# Shaping a minibinder against an NlpC/P60 protein

The target is an NlpC/P60 domain-containing protein from Bacteroidales, possibly a single domain of it. Its site is largely helical, mixing hydrophobic side chains with polar and acidic ones.

Target sequence: MEKVDLTRHLPDINNRELKSFASDEAVMTANDMLSLARTFIGLRYRYGGRTPKGFDCSGFTSYIFSQFGYELKRSSRDQYRCDGEIVDKMQVQPGDLIFFTGRNSKSGNVGHVGIVVDGDPVTGQITFIHSACSSGISIDTTDDPYYSKRFIGVKRVIK

Starting minibinder, 92 residues: MSDRERVRAAARALLRASDRVDPIAFPLVGAMLVHRALVRTSDPESRAELEAFLRALAEIGGLDPETRRPFSLPAMRRMIRRFRRYLRRRLR

This is the structural model for those sequences.
């Protein structure tokens, strides 16, 4: 067994993703934000929902971010257009926003948004938490053909 | 800013957050605020005060020992009100 490294017991996800963030504070905020987001897993989707009574996709992201002082636009389309800065999918970090088309994958229009949980820097596969119409608050990956086909981009808001 | 002033600033930030932030989110938002102060605080007594804030927040965000489930919203509101009183006393 290799020598015990206290940093390996502390958040290793913290170390790898820190290089892409501006500060240690941004990483801690993202981790706390995701901790809050996970408490809602299983909550059913609610069209127009913006509170813990039920969320639509961008209502969920805006609610989570607002608790930490980040005010996002209301719709997923406006969040993509107006909030944060573009991030290469190979360099995503926890807390980034991930965007997809809506039901029609050929439209090219943003129709869905989630919060990045983790990214694989080798494959570019992304794990995210979101409020999905069919499954409510849940975790999915871009390994799923439904989401890979609809992927639009990633935005970074946390600084 | 002195470490003592940093503790007072953290207490004020926690009070403001307790007014703005939903009870379910407050322990996590509060922990973020206290951690930011801890990173910059060296004095052992000041660190102990900040850690006491973290313990109070962990209690609010933890499991009810009787039900083994998160506290109900009314219970969390009561716990947050108690924590606010504590913070105000330390600011006097």
């Amino acid at each position: 067994m290799e020598k015990v490294d206290l940093t390996r017991h502390l958040p290793d996800i913290n170390n790898r993703e820190l290089k892409s963030f501006a500060s240690d504070e941004a990483v801690m905020t993202a981790n706390d934000m995701l901790s809050l987001a996970r408490t809602f897993i299983g909550l059913r989707y609610r069209y127009g929902g913006r509170t813990p009574k039920g969320f639509d996709c961008s209502g969920f992201t805006s609610y989570i971010f607002s608790q930490f002082g980040y005010e996002l636009k209301r719709s997923s389309r406006d969040q993509y257009r107006c909030d944060g800065e573009i991030v290469d999918k190979m360099q995503v970090q926890p807390g980034d926003l991930i965007f997809f088309t809506g039901r029609n994958s050929k439209s090219g229009n943003v129709g869905h948004v989630g919060i990045v949980v983790d990214g694989d820097p080798v494959t570019g596969q992304i794990t995210f938490i979101h409020s999905a119409c069919s499954s409510g608050i849940s975790i999915d990956t871009t390994d799923d053909p439904y989401y890979s086909k609809r992927f639009i981009g990633v935005k970074r808001v946390i600084k | 800013m002195s470490d003592r002033e940093r503790v007072r600033a953290a207490a004020r930030a926690l009070l403001r957050a307790s007014d703005r932030v939903d009870p379910i989110a407050f322990p996590l938002v509060g922990a973020m605020l206290v951690h930011r102060a801890l990173v910059r605080t060296s004095d052992p007594e000041s660190r102990a005060e900040l850690e006491a804030f973290l313990r109070a927040l962990a209690e609010i965000g933890g499991l009810d020992p009787e039900t083994r489930r998160p506290f109900s919203l009314p219970a969390m509101r009561r716990m947050i009100r108690r924590f606010r009183r504590y913070l105000r006393r330390r600011l006097r």

All structures and binding effects here are computed, and only experiments could confirm them. Each design is made from, and compared with, the best so far, called the parent. Edits always name binder residues.

## Helix 2 and the loop before it

What does L28N/R36Q do, when binder Leu28 rests on target Ser35 and Leu36, and binder Arg36 touches target Glu25 and hydrogen-bonds to Thr29?

Result: The design is predicted to bind worse. It has no reliable placement, so lost hydrophobic contact and shorter reach are only possible causes.

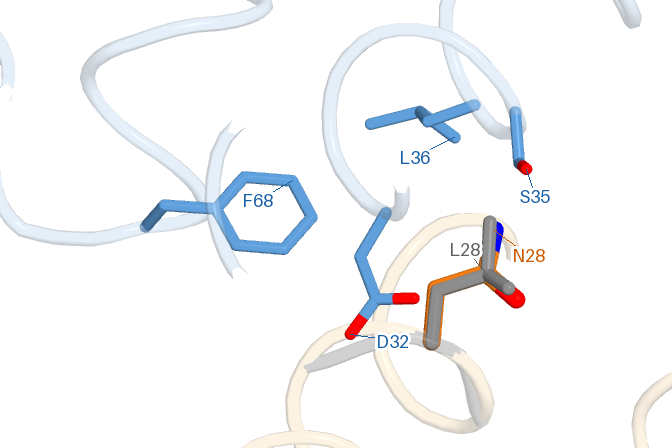
L28N overlaid on the parent's pose near target Ser35 and Leu36, with the old side chain gray, the new orange and target residues blue. Here and below, any dashes link polar atoms that lie close in one sampled model; the text follows the consensus of the predictions, so the two can differ.

Binder Ile24 lies against target Phe40, and binder His35 against target Met28. How does I24F/H35Q fare?

Result: A weaker binder is expected, with an uncertain pose. The ring may fit poorly, or glutamine may cover the methionine less well.

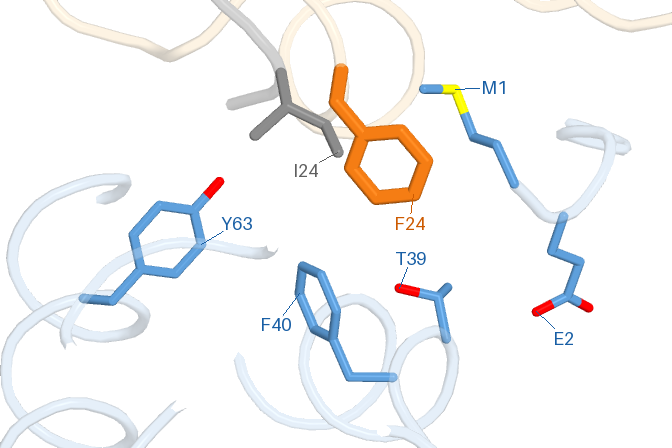
I24F near target Thr39, Phe40 and Tyr63.

What about D22E/V29L? Binder Asp22 hydrogen-bonds to target Tyr63 and, through its backbone, Gln67, while binder Val29 touches target Gln67 and Phe68.

Result: The pair is predicted to destabilize the complex. No clear pose emerges, but both edits lengthen a side chain, so space may be tight.

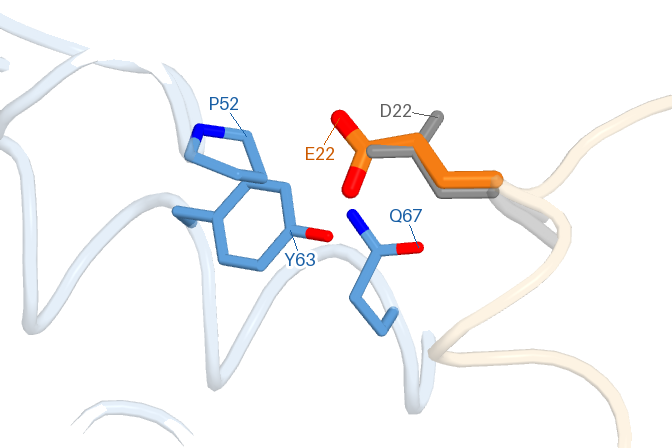
D22E overlaid on the parent's pose near target Tyr63 and Gln67.

What follows from L28S/V39I, given that binder Leu28 contacts target Ser35 and Leu36, while binder Val39 has no lasting partner?

Result: This design is expected to be a much stronger binder and becomes the parent. Binder Ser28 touches target Leu36 and hydrogen-bonds to its backbone, and binder Ile39 settles against target Phe21, Glu25 and Met28. The pose moves, adding hydrogen bonds from binder His35 and the Met32 backbone to target Asp32, plus a salt bridge from binder Arg40 to target Glu25. Isoleucine's extra carbon may help it reach the hydrophobic patch, though neither edit can be credited alone.

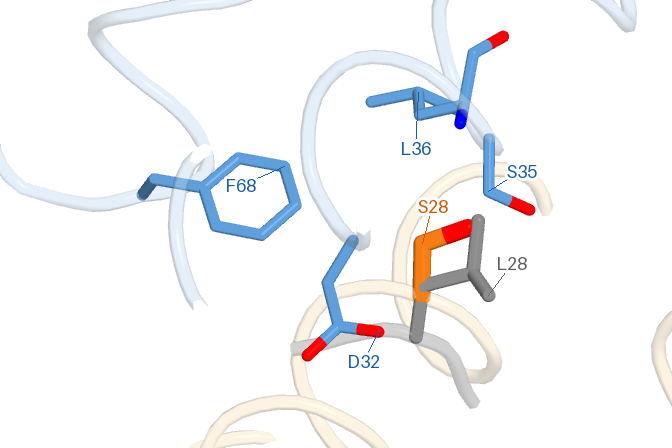
L28S beside target Ser35 and Leu36.

Binder His35 now meets target Met28 and Asp32, and binder Asp22 still bonds to target Tyr63 and Gln67. What happens with D22S/H35I?

Result: It is predicted to bind far worse, and cannot be placed with confidence. Isoleucine's side chain cannot hydrogen-bond and serine is short, so both polar links may suffer.

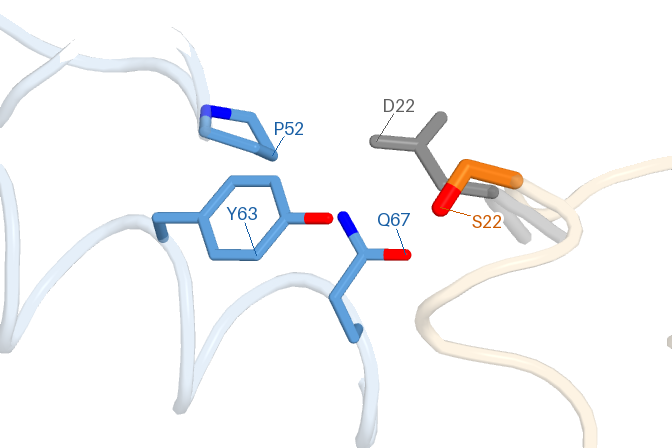
D22S overlaid on the parent's pose near target Tyr63 and Gln67.

How does V29G/R40D compare, replacing the valine on target Gln67 and Phe68 and the arginine paired with target Glu25?

Result: These edits are predicted to destabilize the complex greatly, leaving its arrangement unresolved. Glycine may loosen the helix and leave a gap, while aspartate could repel the glutamate.

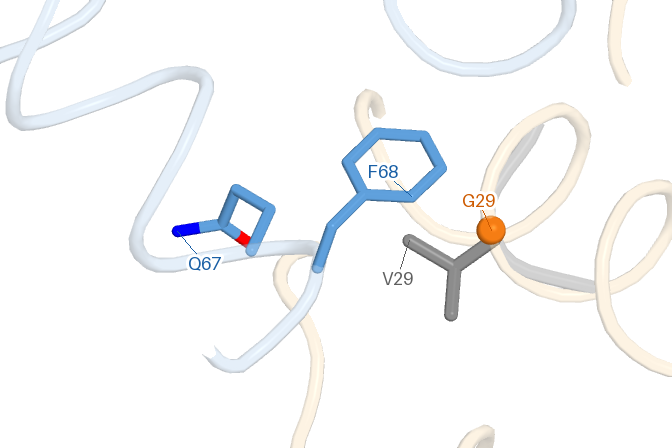
V29G overlaid on the parent's pose beside target Gln67 and Phe68.

Binder Arg20, in helix 1, makes no persistent contact, whereas binder Ile39 covers target Phe21, Glu25 and Met28. Where does R20Q/I39R lead?

Result: A far weaker binder is expected, with no dependable pose. Despite nearby acids, arginine may be a poor match for phenylalanine and methionine.

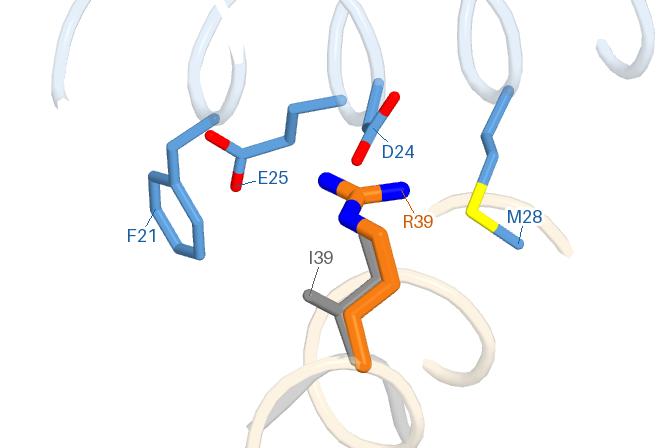
I39R overlaid on the parent's pose among target Phe21, Asp24, Glu25 and Met28.

And I24W/S28K, which replaces the isoleucine on target Phe40 and the serine bonded to target Leu36?

Result: The design is predicted to bind much worse. Its placement is uncertain; tryptophan may crowd its neighbors, or lysine may bring charge onto a hydrophobic surface.

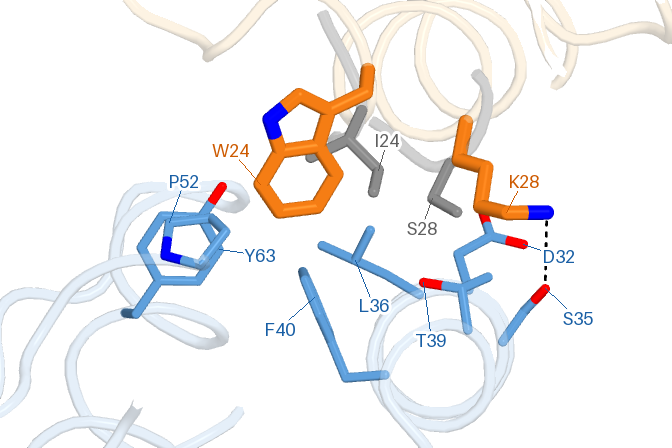
I24W/S28K near target Leu36, Thr39 and Phe40.

## Helix 3 alongside helix 2

What does S28Y/E49R bring? Binder Ser28 bonds to the backbone of target Leu36, and binder Glu49, in helix 3, has no regular target contact.

Result: Predicted to bind better, this design becomes the parent. Binder Tyr28 spreads across target Leu6, Ser35, Leu36 and Thr39. As the pose adjusts, binder Arg20 hydrogen-bonds to the backbone of target Ser66, and binder Asp22 and His35 gain packing against target Gln67 and Leu10, respectively. Binder Arg49 finds no steady partner, so the broad ring is the likelier cause, although the charge reversal could contribute.

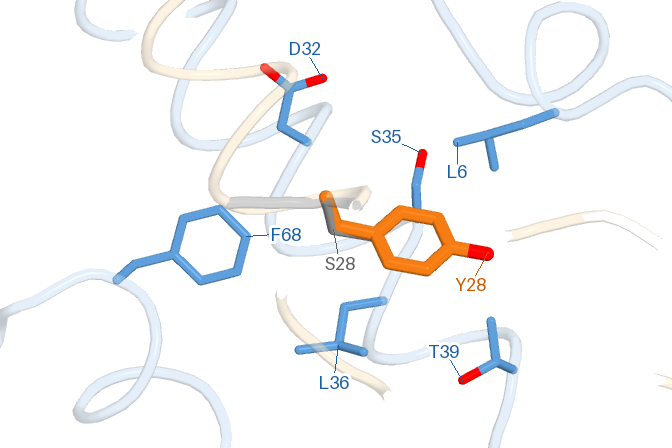
S28Y, with the old binder overlaid on the new pose, near target Leu6, Ser35, Leu36 and Thr39.

Binder Leu57 grazes target Leu6, and binder Ala58 sits against it. What is the effect of L57I/A58L?

Result: The pair is predicted to destabilize the complex severely. Neither new residue keeps contact, and the displaced binder loses the packing just gained by its Asp22 and His35. Leucine may be too large for the alanine's space.

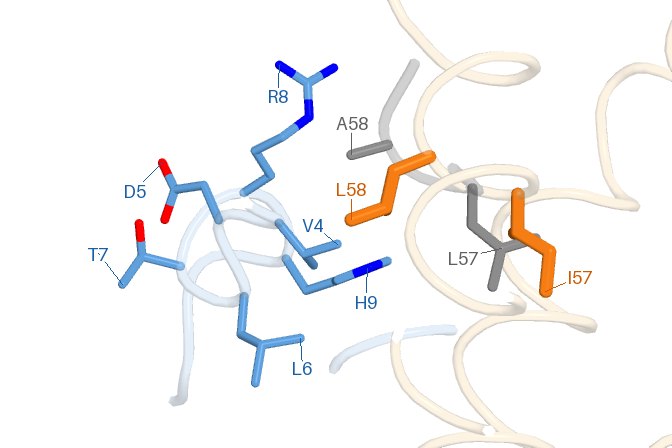
L57I/A58L near target Val4, Leu6 and Thr7.

## The helical face and its flanking loops

How does H35R/I39L turn out? Binder His35 touches target Leu10, Pro11 and Met28 and bonds to Asp32; binder Ile39 contacts target Phe21, Asp24, Glu25 and Met28.

Result: It is predicted to bind about as well, and the parent stays. Binder Arg35 keeps target Met28 and forms a salt bridge with Asp32, while binder Leu39 retains only target Asp24 and Met28. A salt bridge from binder Arg36 to target Glu25 disappears. The new charge pair may offset these losses.

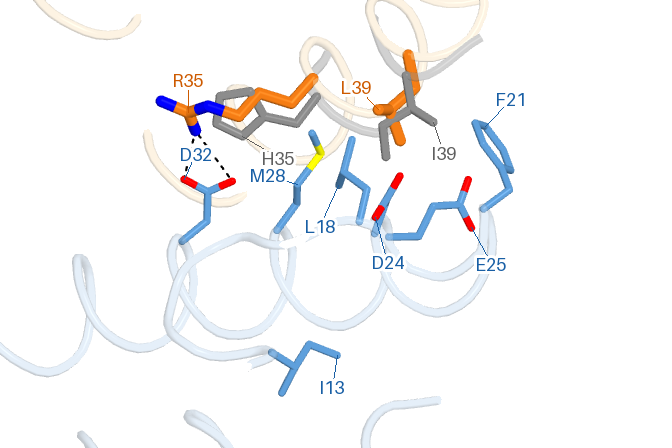
H35R/I39L near target Phe21, Asp24, Met28 and Asp32.

In the binder's loops, Val21 leans on target Gln67 and Glu66 has no consistent partner. What comes of V21F/E66D?

Result: This is expected to be a much weaker binder. No trustworthy pose is found, but phenylalanine could crowd the loop leading into helix 2.

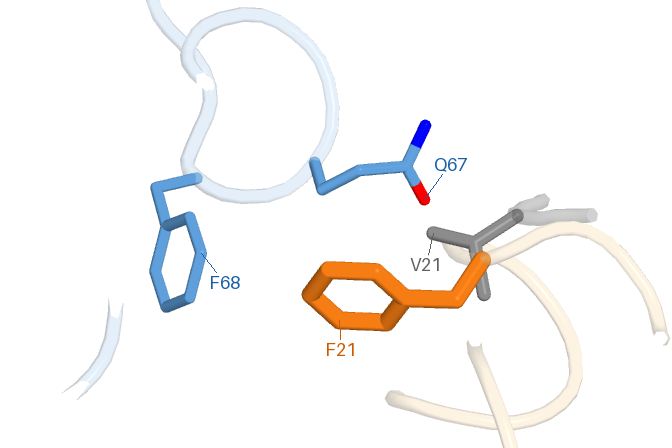
V21F beside target Gln67 and Phe68.

What of R36F/L54W, where binder Arg36 bonds to target Glu25 and Thr29, and binder Leu54 skims target Thr7 and Leu10?

Result: The design is predicted to bind far worse, its pose undetermined. Phenylalanine can supply neither salt bridge nor side-chain hydrogen bond, and tryptophan's bulk may add to the cost.

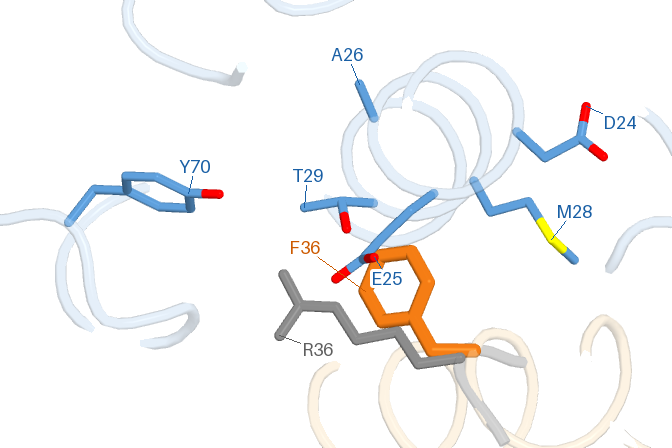
R36F overlaid on the parent's pose near target Glu25 and Thr29.

Neither Glu51 nor Glu66 of the binder steadily touches the target. What does E51K/E66L do?

Result: A weaker binder is expected. The new residues also lack lasting contacts, yet the pose changes, separating binder His35 from target Leu10 and binder Ala58 from target Leu6. The contacts do not explain why it moves.

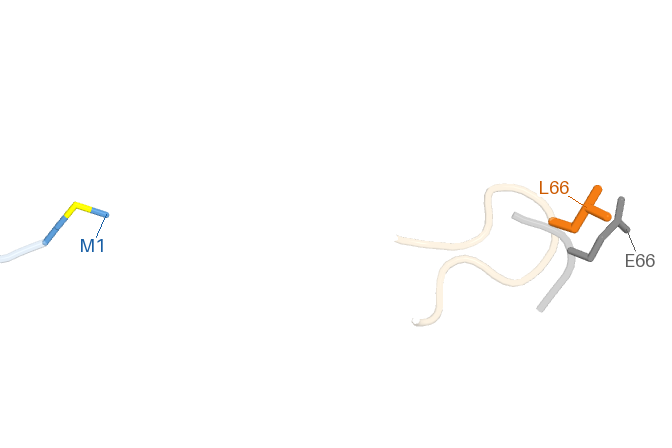
E66L with target Met1.

Binder Ala31 only brushes target Asp32, as binder Leu54 does target Thr7 and Leu10. How does A31I/L54V fare?

Result: These edits are predicted to destabilize the complex greatly. Binder Ile31 still hardly reaches the aspartate, and Val54 loses touch. In the altered pose, binder Ile24 leaves target Phe40, and binder His35 loses target Leu10 and its bond to Asp32. Changed packing between the binder's helices may be responsible.

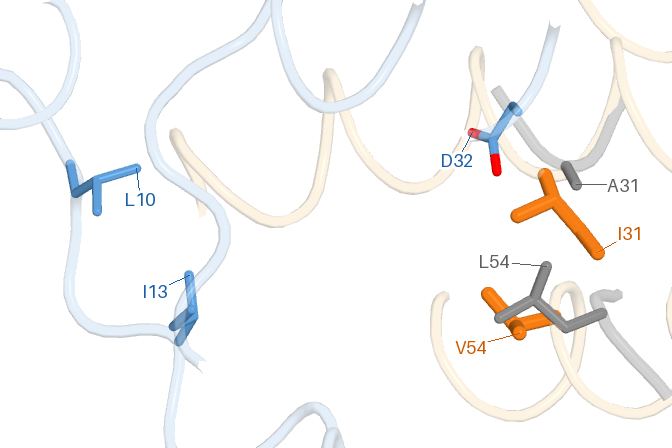
A31I/L54V near target Leu10, Ile13 and Asp32.

What happens with I24V/Y28W, when binder Ile24 meets target Phe40 and binder Tyr28 spans target Leu6, Ser35, Leu36 and Thr39?

Result: It is predicted to bind worse. Binder Val24 merely grazes target Leu36, Phe40 and Tyr63, and binder Trp28 gives up target Leu6. The binder shifts, parting its Ile39 from target Asp24. Valine may be too short, or tryptophan the wrong shape.

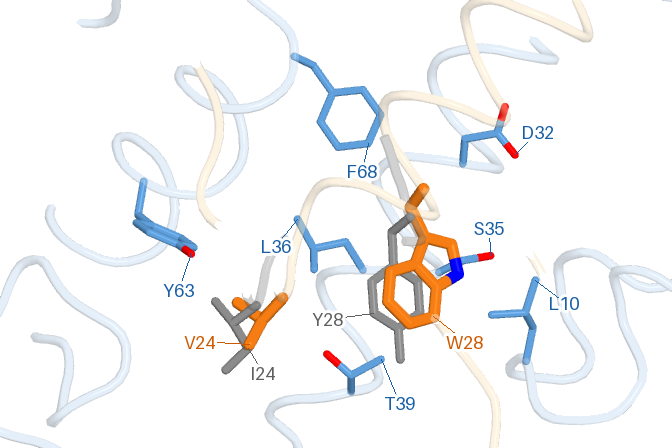
I24V/Y28W near target Ser35, Leu36, Thr39 and Tyr63.

## The whole interface

The best design carries L28Y/V39I/E49R and is expected to be a far stronger binder than the start, with a confidently modelled interface.

Final sequence: MSDRERVRAAARALLRASDRVDPIAFPYVGAMLVHRALIRTSDPESRARLEAFLRALAEIGGLDPETRRPFSLPAMRRMIRRFRRYLRRRLR

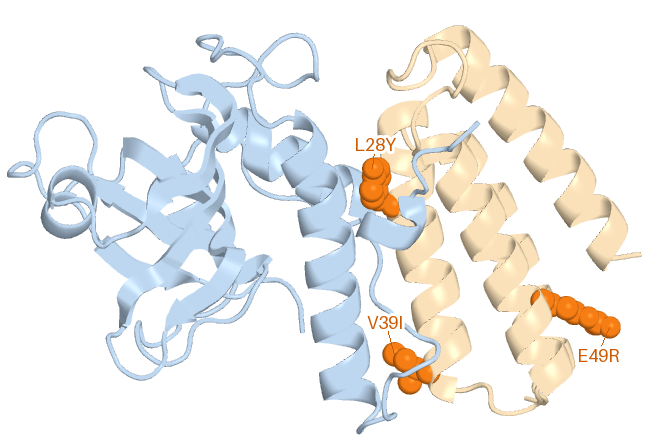
The final complex, target pale blue and binder pale orange, with side chains that differ from the start as orange spheres.

The predictions favor an interface carried by binder helix 2, although paired edits leave each individual preference tentative. They favor close-fitting, largely hydrophobic binder side chains: Tyr28 across target Leu6 and Leu36, Ile39 on target Phe21 and Met28, Ile24 on target Phe40, and Val29 and the never-edited Met32 on target Phe68.

Among polar residues, they favor binder Asp22 at target Tyr63 and Gln67, histidine or possibly arginine at binder position 35 facing target Asp32, and binder Arg36 reaching target Glu25 and Thr29. They disfavor removing those bonds, placing positive charge at binder positions 28 or 39, putting an acid at 40, and adding bulk at 21, 24, 31 or 58.